# Mutating a nanobody against a bacterial nucleotidyltransferase domain

The site considered here, on a bacterial nucleotidyltransferase domain-containing protein, mixes hydrophobic and charged side chains across a helix, a strand and a loop. A binder must cover the nonpolar patches without burying charges that have no partner. All structures and binding effects below are computed predictions, and none comes from experiment.

Target sequence: MESENKNLLKLKELVTGFLKDEKVTILVFGSRARKENLPFSDVDIGIMPHNGFSDIKLALLREKIEDSSIPYKVDIVNLAEVSQGFRKEVLKDAVIWKD

Starting nanobody (VHH): QVQLVESGGGLVQAGGSLRLSCAASGRTSGISSMGWFRQAPGKEREFVAVVSWSSGITDYAHSVKGRFTISRDNAKNTVYLQMNSLKPEDTAVYYCAVVLRERGGILYLYWGQGTQVTVSS

The predicted pose of the binder on its target:
Amino acid sequence: MESENKNLLKLKELVTGFLKDEKVTILVFGSRARKENLPFSDVDIGIMPHNGFSDIKLALLREKIEDSSIPYKVDIVNLAEVSQGFRKEVLKDAVIWKD
Amino acid sequence: QVQLVESGGGLVQAGGSLRLSCAASGRTSGISSMGWFRQAPGKEREFVAVVSWSSGITDYAHSVKGRFTISRDNAKNTVYLQMNSLKPEDTAVYYCAVVLRERGGILYLYWGQGTQVTVSS
Repeated sequence: MESENKNLLKLKELVTGFLKDEKVTILVFGSRARKENLPFSDVDIGIMPHNGFSDIKLALLREKIEDSSIPYKVDIVNLAEVSQGFRKEVLKDAVIWKD
Repeated sequence: QVQLVESGGGLVQAGGSLRLSCAASGRTSGISSMGWFRQAPGKEREFVAVVSWSSGITDYAHSVKGRFTISRDNAKNTVYLQMNSLKPEDTAVYYCAVVLRERGGILYLYWGQGTQVTVSS
């Protein structure tokens, strides 16, 4: 069941639009993916590149979100550069925004 | 805070070469990648090149691929940009950028002050 949050949809559109030409999977993880979040909880976004990919575009995306009207603190993580254990944990409950 | 010091800019004739350097100092633990952007007068800052710190994987803007080479020296926290076959269109302020991975895996972007590159015909 979709609980429509206009701010979350705005965030999804900004993130997927920014990365539209990149060969990456975009997902949400953490408390929001598990539906355990509070209304003002951070949004944890994971990026899984399909091939070589630089964090610099993700750091730029974070700045763009910070400069926007989106009211969440947003954490962006490159899942290709985290530990195997963390990646496995993230993928258990992740919600896919772009594949 | 991290500090970035660019060097190597200057005036060069078309067809010539320059090598830019950027050393990161201060708080440098957690470097994820380093790279170069440039900004010509009246234009937005554009991506030029980047290297991943751990893997060494590189990426380039299409306009510079084959002419520019990015490299790194992890021991010196330094990134280099070798620019060959320079064109007047490459004239810009070149900015070093560093991505630091901080607590929780969060990525932060920091910028240098920029170094001018001018390519004359």

Numbering is sequential along each chain, without an antibody numbering scheme. All mutations are in the binder. Each mutant is built on and compared with the reference, the best design up to that point, which is initially the starting nanobody.

## G35L/G105D

Binder G35 lies in CDR1 and G105 in CDR3. Neither has assignable contacts, because the starting design cannot be placed confidently on the target. Given G35L/G105D, the model expects diminished binding. The mutant's placement is also uncertain, so contacts offer no explanation.

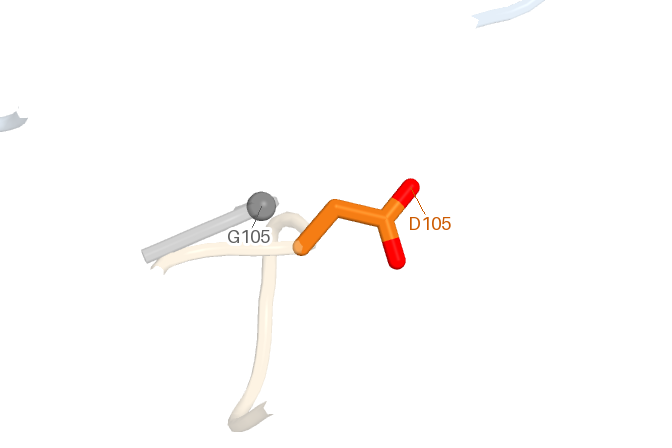
Binder G105D, with no target residue near enough to draw; in close-ups the old side chain is gray, the new one orange and target residues blue. Dashes in these pictures mark polar contacts in a single prediction; a bond that most other predictions lack is treated as absent in the text.

## S32L/I106Y

This mutant enlarges binder S32 in CDR1 and makes I106 in CDR3 aromatic, again with no known contacts to start from. Computationally, it binds less well than the reference. No reliable arrangement emerges, and the cause remains open.

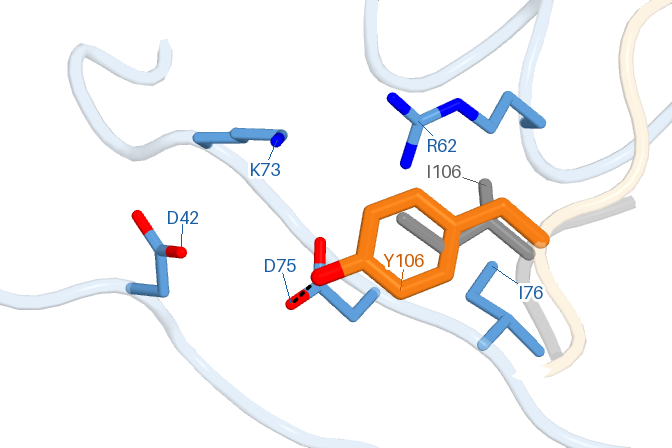
Binder I106Y with target D42, R62, K73, D75 and I76.

## G105L/L109I

Both positions are in CDR3 and have no established partners. With G105L/L109I, predicted binding improves, and this mutant becomes the reference. The binder now has a defined pose: L105 rests against target V77 and F86, and I109 against target I56, A59, L60 and E63. Covering nonpolar surface plausibly anchors the loop, although the two contributions cannot be separated.

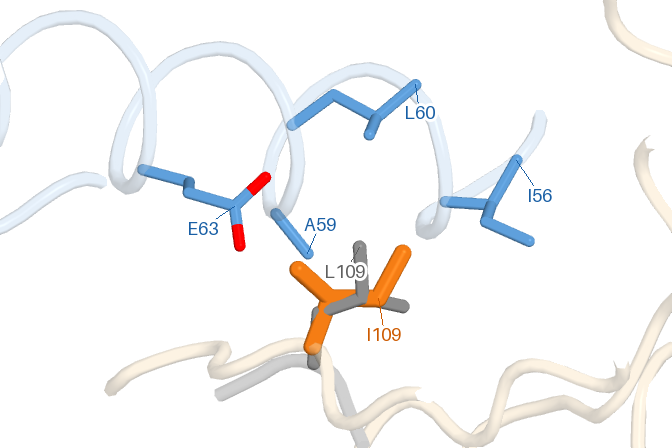
Binder L109I with target I56, A59, L60 and E63.

## I106Y/I109D

In CDR3, I106 lies against target D75, while I109 covers target I56, A59, L60 and E63. Given these mutations, the model expects greatly diminished binding. The pose is no longer reliable. Aspartate at 109 would bring a negative charge onto nonpolar surface beside target E63, a likely penalty, though tyrosine may also contribute.

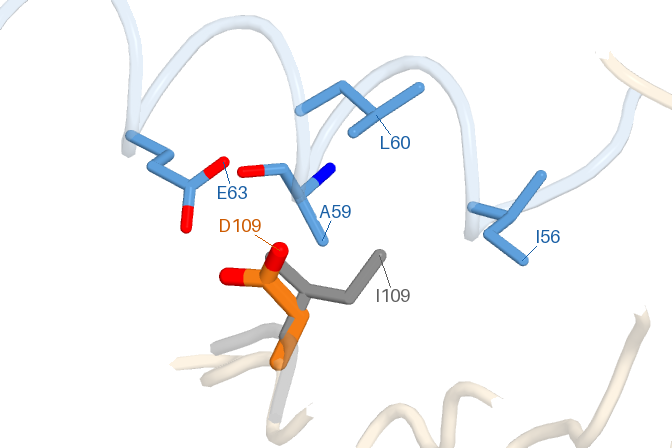
Binder I109D, laid onto the reference pose, with target I56, A59, L60 and E63.

## A97P/L107H

Binder A97, at the base of CDR3, grazes target I56, and L107 packs against target D55, L58 and A59. Computationally, the mutant binds comparably to the reference, which is retained. P97 still grazes target I56, H107 packs only against target D55, and binder R101 loses its salt bridge to D55. The contacts do not explain why these losses cost so little.

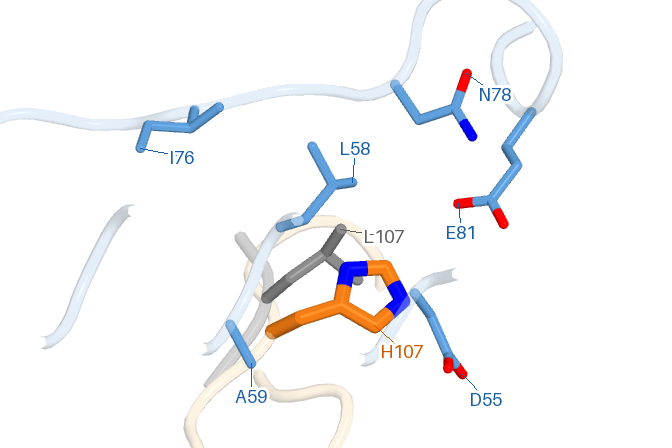
Binder L107H with target D55, L58, A59, I76, N78 and E81.

## I57S/L105G

Binder I57 in CDR2 has no persistent target contact, whereas L105 touches target V77 and F86. For I57S/L105G, predicted binding improves, and the mutant becomes the reference, with I109 carried forward.

S57 also lacks a steady partner, and G105 only skims target I76, V77 and N78. However, binder V99 gains packing against target D55, and binder L107 forms a backbone-to-backbone hydrogen bond with target I76. Glycine may let the loop settle against the strand, though an indirect effect of S57 cannot be excluded.

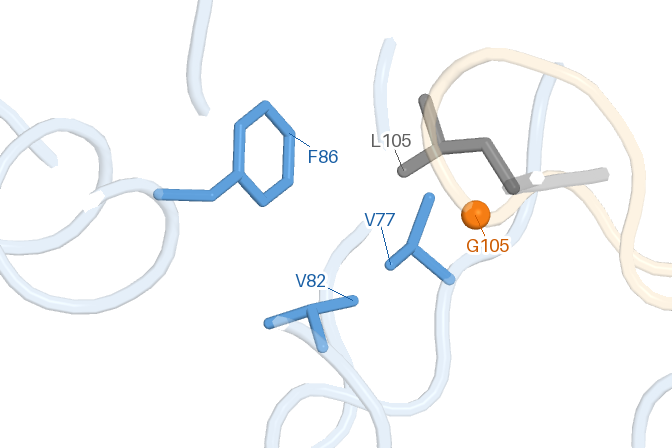
Binder L105G with target V77, V82 and F86.

## I106N/I109E

Binder I106 contacts target D75, and I109 sits on the helix at target I56, A59, L60 and E63. Given I106N/I109E, the model expects much weaker binding. No dependable pose remains. Glutamate is longer than aspartate but probably presents the same problem of an acid on a nonpolar patch near another acid. The effect of asparagine is not isolated.

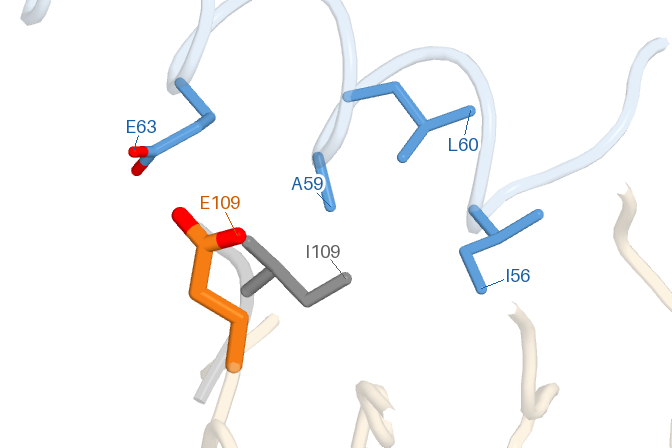
Binder I109E with target I56, A59, L60 and E63.

## R101K/I109L

In CDR3, R101 forms salt bridges with target D55 and E81 and packs against the latter, while I109 covers the helix patch. Computationally, this mutant binds far less well than the reference.

K101 bridges only to target E81, and L109 keeps target I56, A59 and L60 but loses E63. Binder S33 gains a hydrogen bond to target D55, but the V99 contact with target D55, the I106 contact with target D75 and the L107 backbone bond to target I76 disappear. Together, these conservative mutations appear to shift the whole loop.

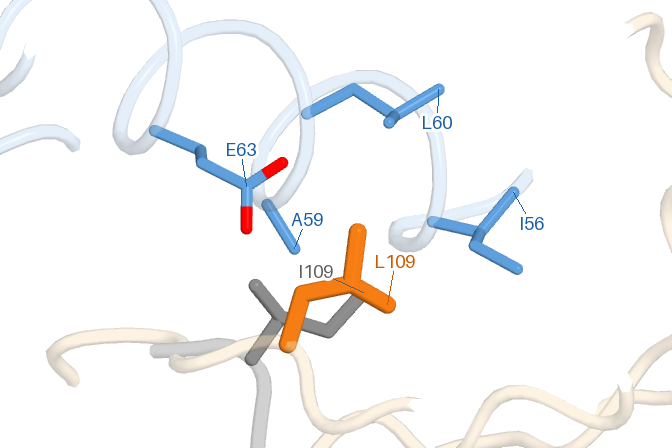
Binder I109L with target I56, A59, L60 and E63.

## I106Y/Y108D

Binder I106 packs against target D75, and Y108, also in CDR3, against target R62. With I106Y/Y108D, predicted binding suffers severely. The mutant cannot be placed with confidence. Although aspartate could in principle pair with arginine, it lacks the broad ring that lies against target R62. That loss may matter, as may the tyrosine at 106.

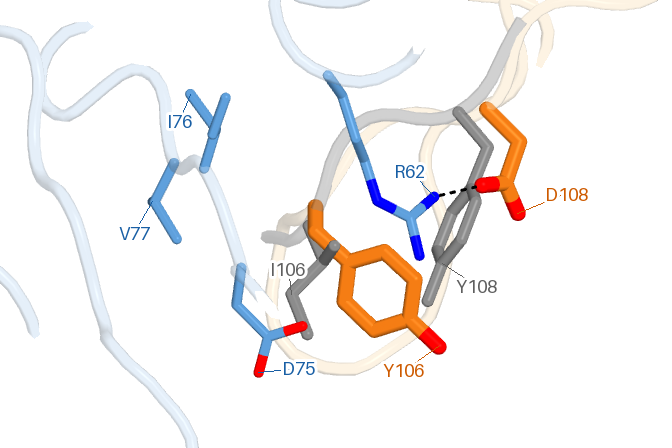
Binder I106Y/Y108D with target R62, D75, I76 and V77.

## G105F/L107H

Binder G105 skims the target strand. L107 packs against target D55, L58 and A59 and bonds through its backbone to target I76. Given G105F/L107H, the model expects diminished binding.

F105 reaches target V82, and H107 touches target D55 and A59 and hydrogen-bonds to E81, but the links to target L58 and I76 are gone. At target D55, binder S33 gains a hydrogen bond while V99 packing and the R101 salt bridge are lost. Since histidine was tolerated in an earlier background, bulk at 105 is a plausible cause.

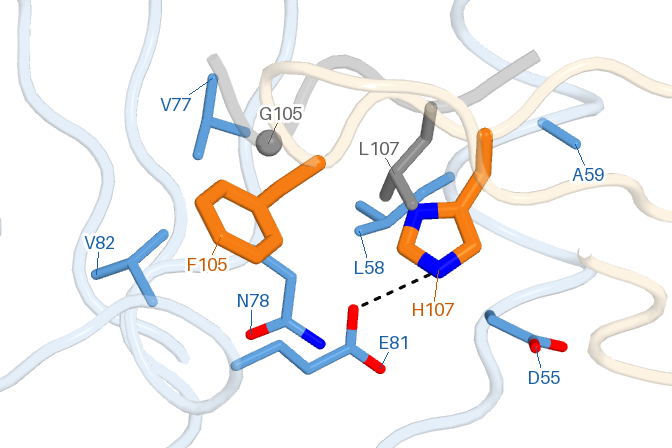
Binder G105F/L107H with target D55, L58, A59, V77, N78, E81 and V82.

## R101F/I106V

Binder R101 pairs with target D55 and E81, and I106 touches target D75. Computationally, the mutant binds much less well than the reference. F101 packs against target E81 but cannot form salt bridges, and V106 still touches target D75. Binder Y108 gains a hydrogen bond to target R62, while L107 loses its backbone bond to target I76. An uncharged ring may suit this acidic area poorly, although valine could share the blame.

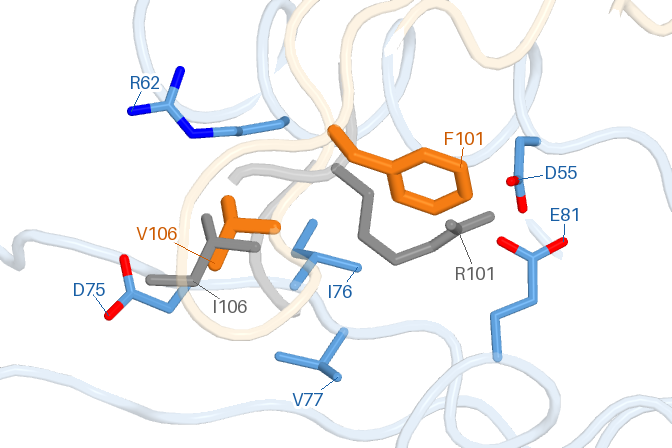
Binder R101F/I106V with target D55, R62, D75, I76, V77 and E81.

## G105L/L107S

Binder G105 lies lightly on the strand, while L107 covers target D55, L58 and A59 and bonds to the target I76 backbone. For G105L/L107S, predicted binding suffers. L105 only brushes target I76, V77 and V82. S107 hydrogen-bonds to target D55, and binder Y108 to target R62, but the packing and backbone bond at 107 vanish. The new polar contacts apparently do not make up for a looser fit.

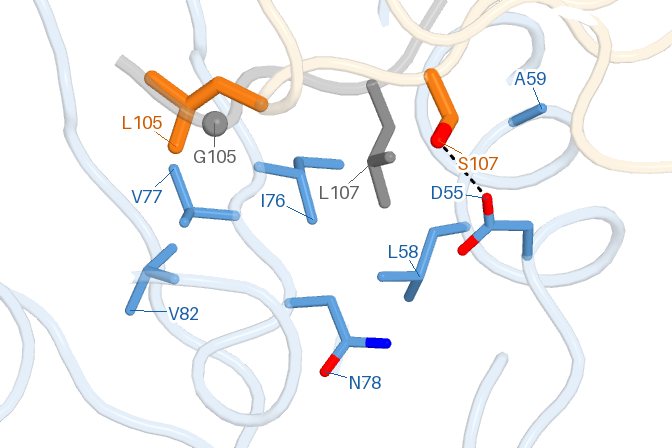
Binder G105L/L107S with target D55, L58, A59, I76, V77, N78 and V82.

## V99T/I109D

Binder V99 in CDR3 packs against target D55, I56 and A59, adjoining the patch under I109. Given V99T/I109D, the model expects greatly diminished binding. The pose becomes uncertain. Both mutations add polarity over the nonpolar helix face. Every mutant with an acid at 109 has fared this way despite differing companion mutations, which points toward that charge.

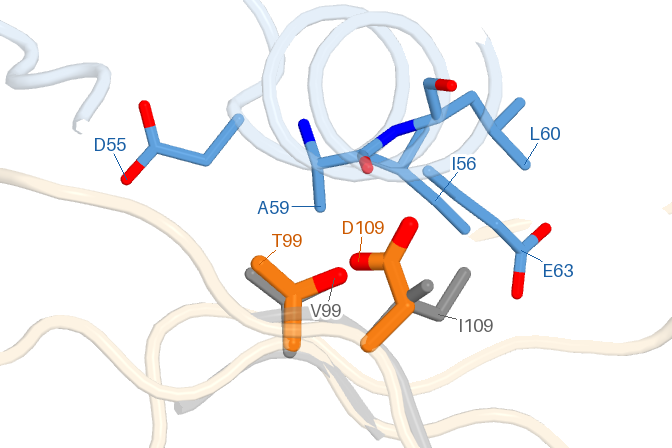
Binder V99T/I109D, laid onto the reference pose, with target D55, I56, A59, L60 and E63.

## G104Y/I109L

Binder G104 in CDR3 grazes target V77 and F86, and I109 contacts target I56, A59, L60 and E63. Computationally, this mutant binds far less well than the reference. Y104 makes no closer contact than glycine. L109 retains only target A59 and L60, and binder L107 loses target A59. Together with R101K/I109L, this suggests that the β-branched shape of isoleucine fits better than leucine, though neither mutant tests it alone.

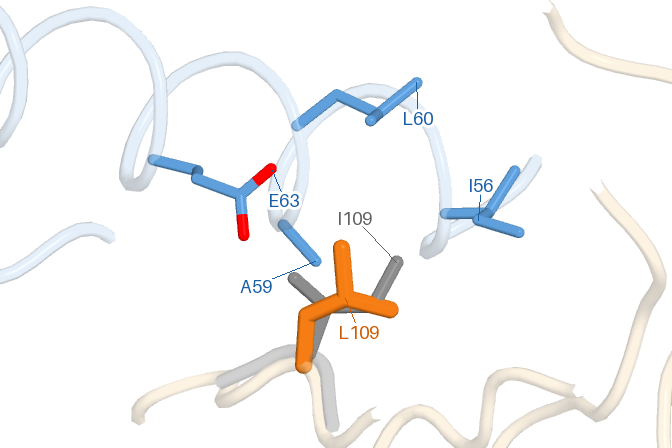
Binder I109L with target I56, A59, L60 and E63.

## I106R/L107Y

Binder I106 rests on target D75. L107 covers target D55, L58 and A59 and bonds to the target I76 backbone. With I106R/L107Y, predicted binding improves, and the mutant becomes the reference.

R106 packs against target D75 and V77 and forms a salt bridge with D75, despite approaching the like-charged target R62. Y107 keeps the leucine's packing partners, adds packing and a hydrogen bond at target E81, and makes a backbone hydrogen bond to target R62 in place of that to I76. Binder S33, G105 and Y108 gain hydrogen bonds to target D55, N78 and R62, respectively, while binder R101 loses its salt bridges and packing. Combining nonpolar coverage with matched polar groups probably outweighs those losses, but the credit belongs to the pair.

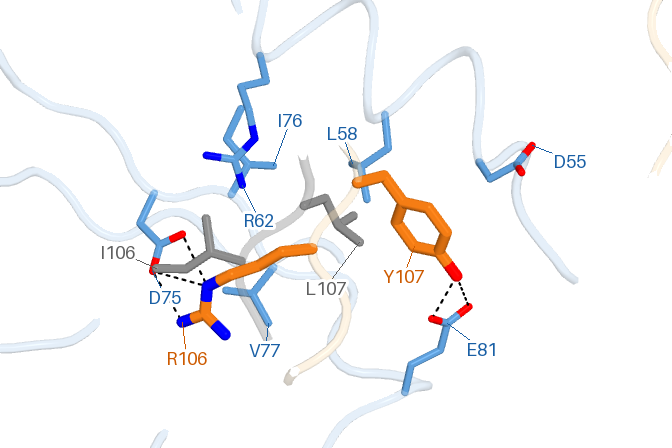
Binder I106R/L107Y with target D55, L58, R62, D75, I76, V77 and E81.

## G105M/Y108G

Binder G105 shares a backbone hydrogen bond with target N78, and Y108 both packs against and hydrogen-bonds to target R62. Given G105M/Y108G, the model expects much weaker binding. No reliable pose is found. Glycine removes the ring facing target R62, and methionine may disturb the approach to the strand, so either could be responsible.

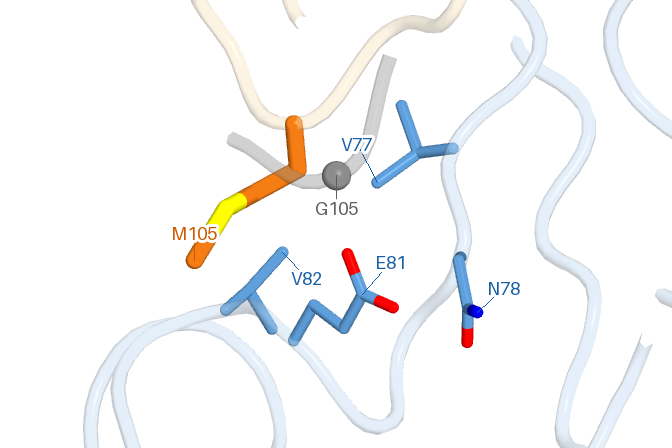
Binder G105M, laid onto the reference pose, with target V77, N78, E81 and V82.

## S32M/Y108K

Binder S32 hydrogen-bonds to target D55, and Y108 engages target R62. Computationally, the mutant binds far less well than the reference. Its placement is again uncertain. Methionine lacks the serine hydroxyl, and lysine would put a positive charge beside arginine. Loss of the ring is common to all the position 108 mutants and is a likely contributor.

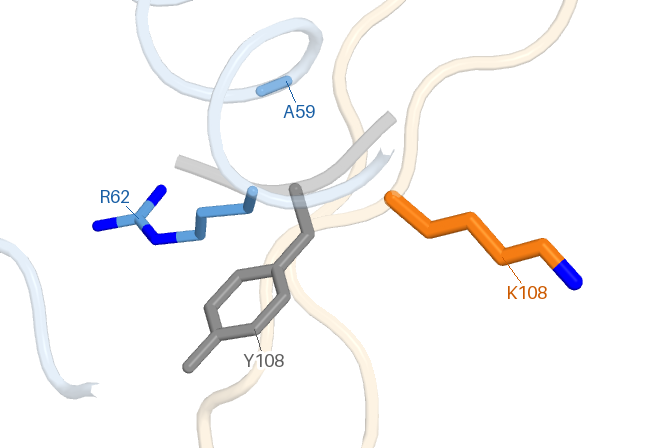
Binder Y108K with target A59 and R62.

## The resulting design

The best design carries I57S/I106R/L107Y/L109I. It has a confidently modelled interface and far better predicted binding than the starting nanobody.

Final sequence: QVQLVESGGGLVQAGGSLRLSCAASGRTSGISSMGWFRQAPGKEREFVAVVSWSSGSTDYAHSVKGRFTISRDNAKNTVYLQMNSLKPEDTAVYYCAVVLRERGGRYYIYWGQGTQVTVSS

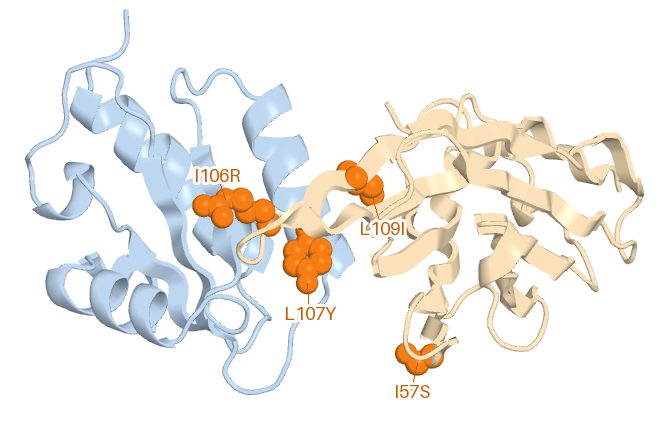
The final complex, with the target pale blue, the binder pale orange and side chains that differ from the start as orange spheres.

## What the predictions favor at this site

The predictions favor hydrophobic coverage of the target helix at I56, A59 and L60. Binder V99 and I109 supply it together with framework F37 and W111, the latter also hydrogen-bonding to target E63. The two framework residues were never varied.

Around this core, the favored side chains both pack and make polar contacts: arginine at binder 106 for target D75, tyrosine at 107 for target D55, L58, A59 and E81, and tyrosine at 108 for target R62. Binder S32 and S33 hydrogen-bond to target D55, and glycine at 105 appears to suit backbone pairing with target N78.

The changes most consistently disfavored are an acid at binder 109, leucine in place of isoleucine there, and removal of the ring at 108. Large side chains at 105 and replacement of R101 also warrant caution, although the final design does without the R101 salt bridges. Because every mutant changes two positions, these single-residue preferences remain inferences.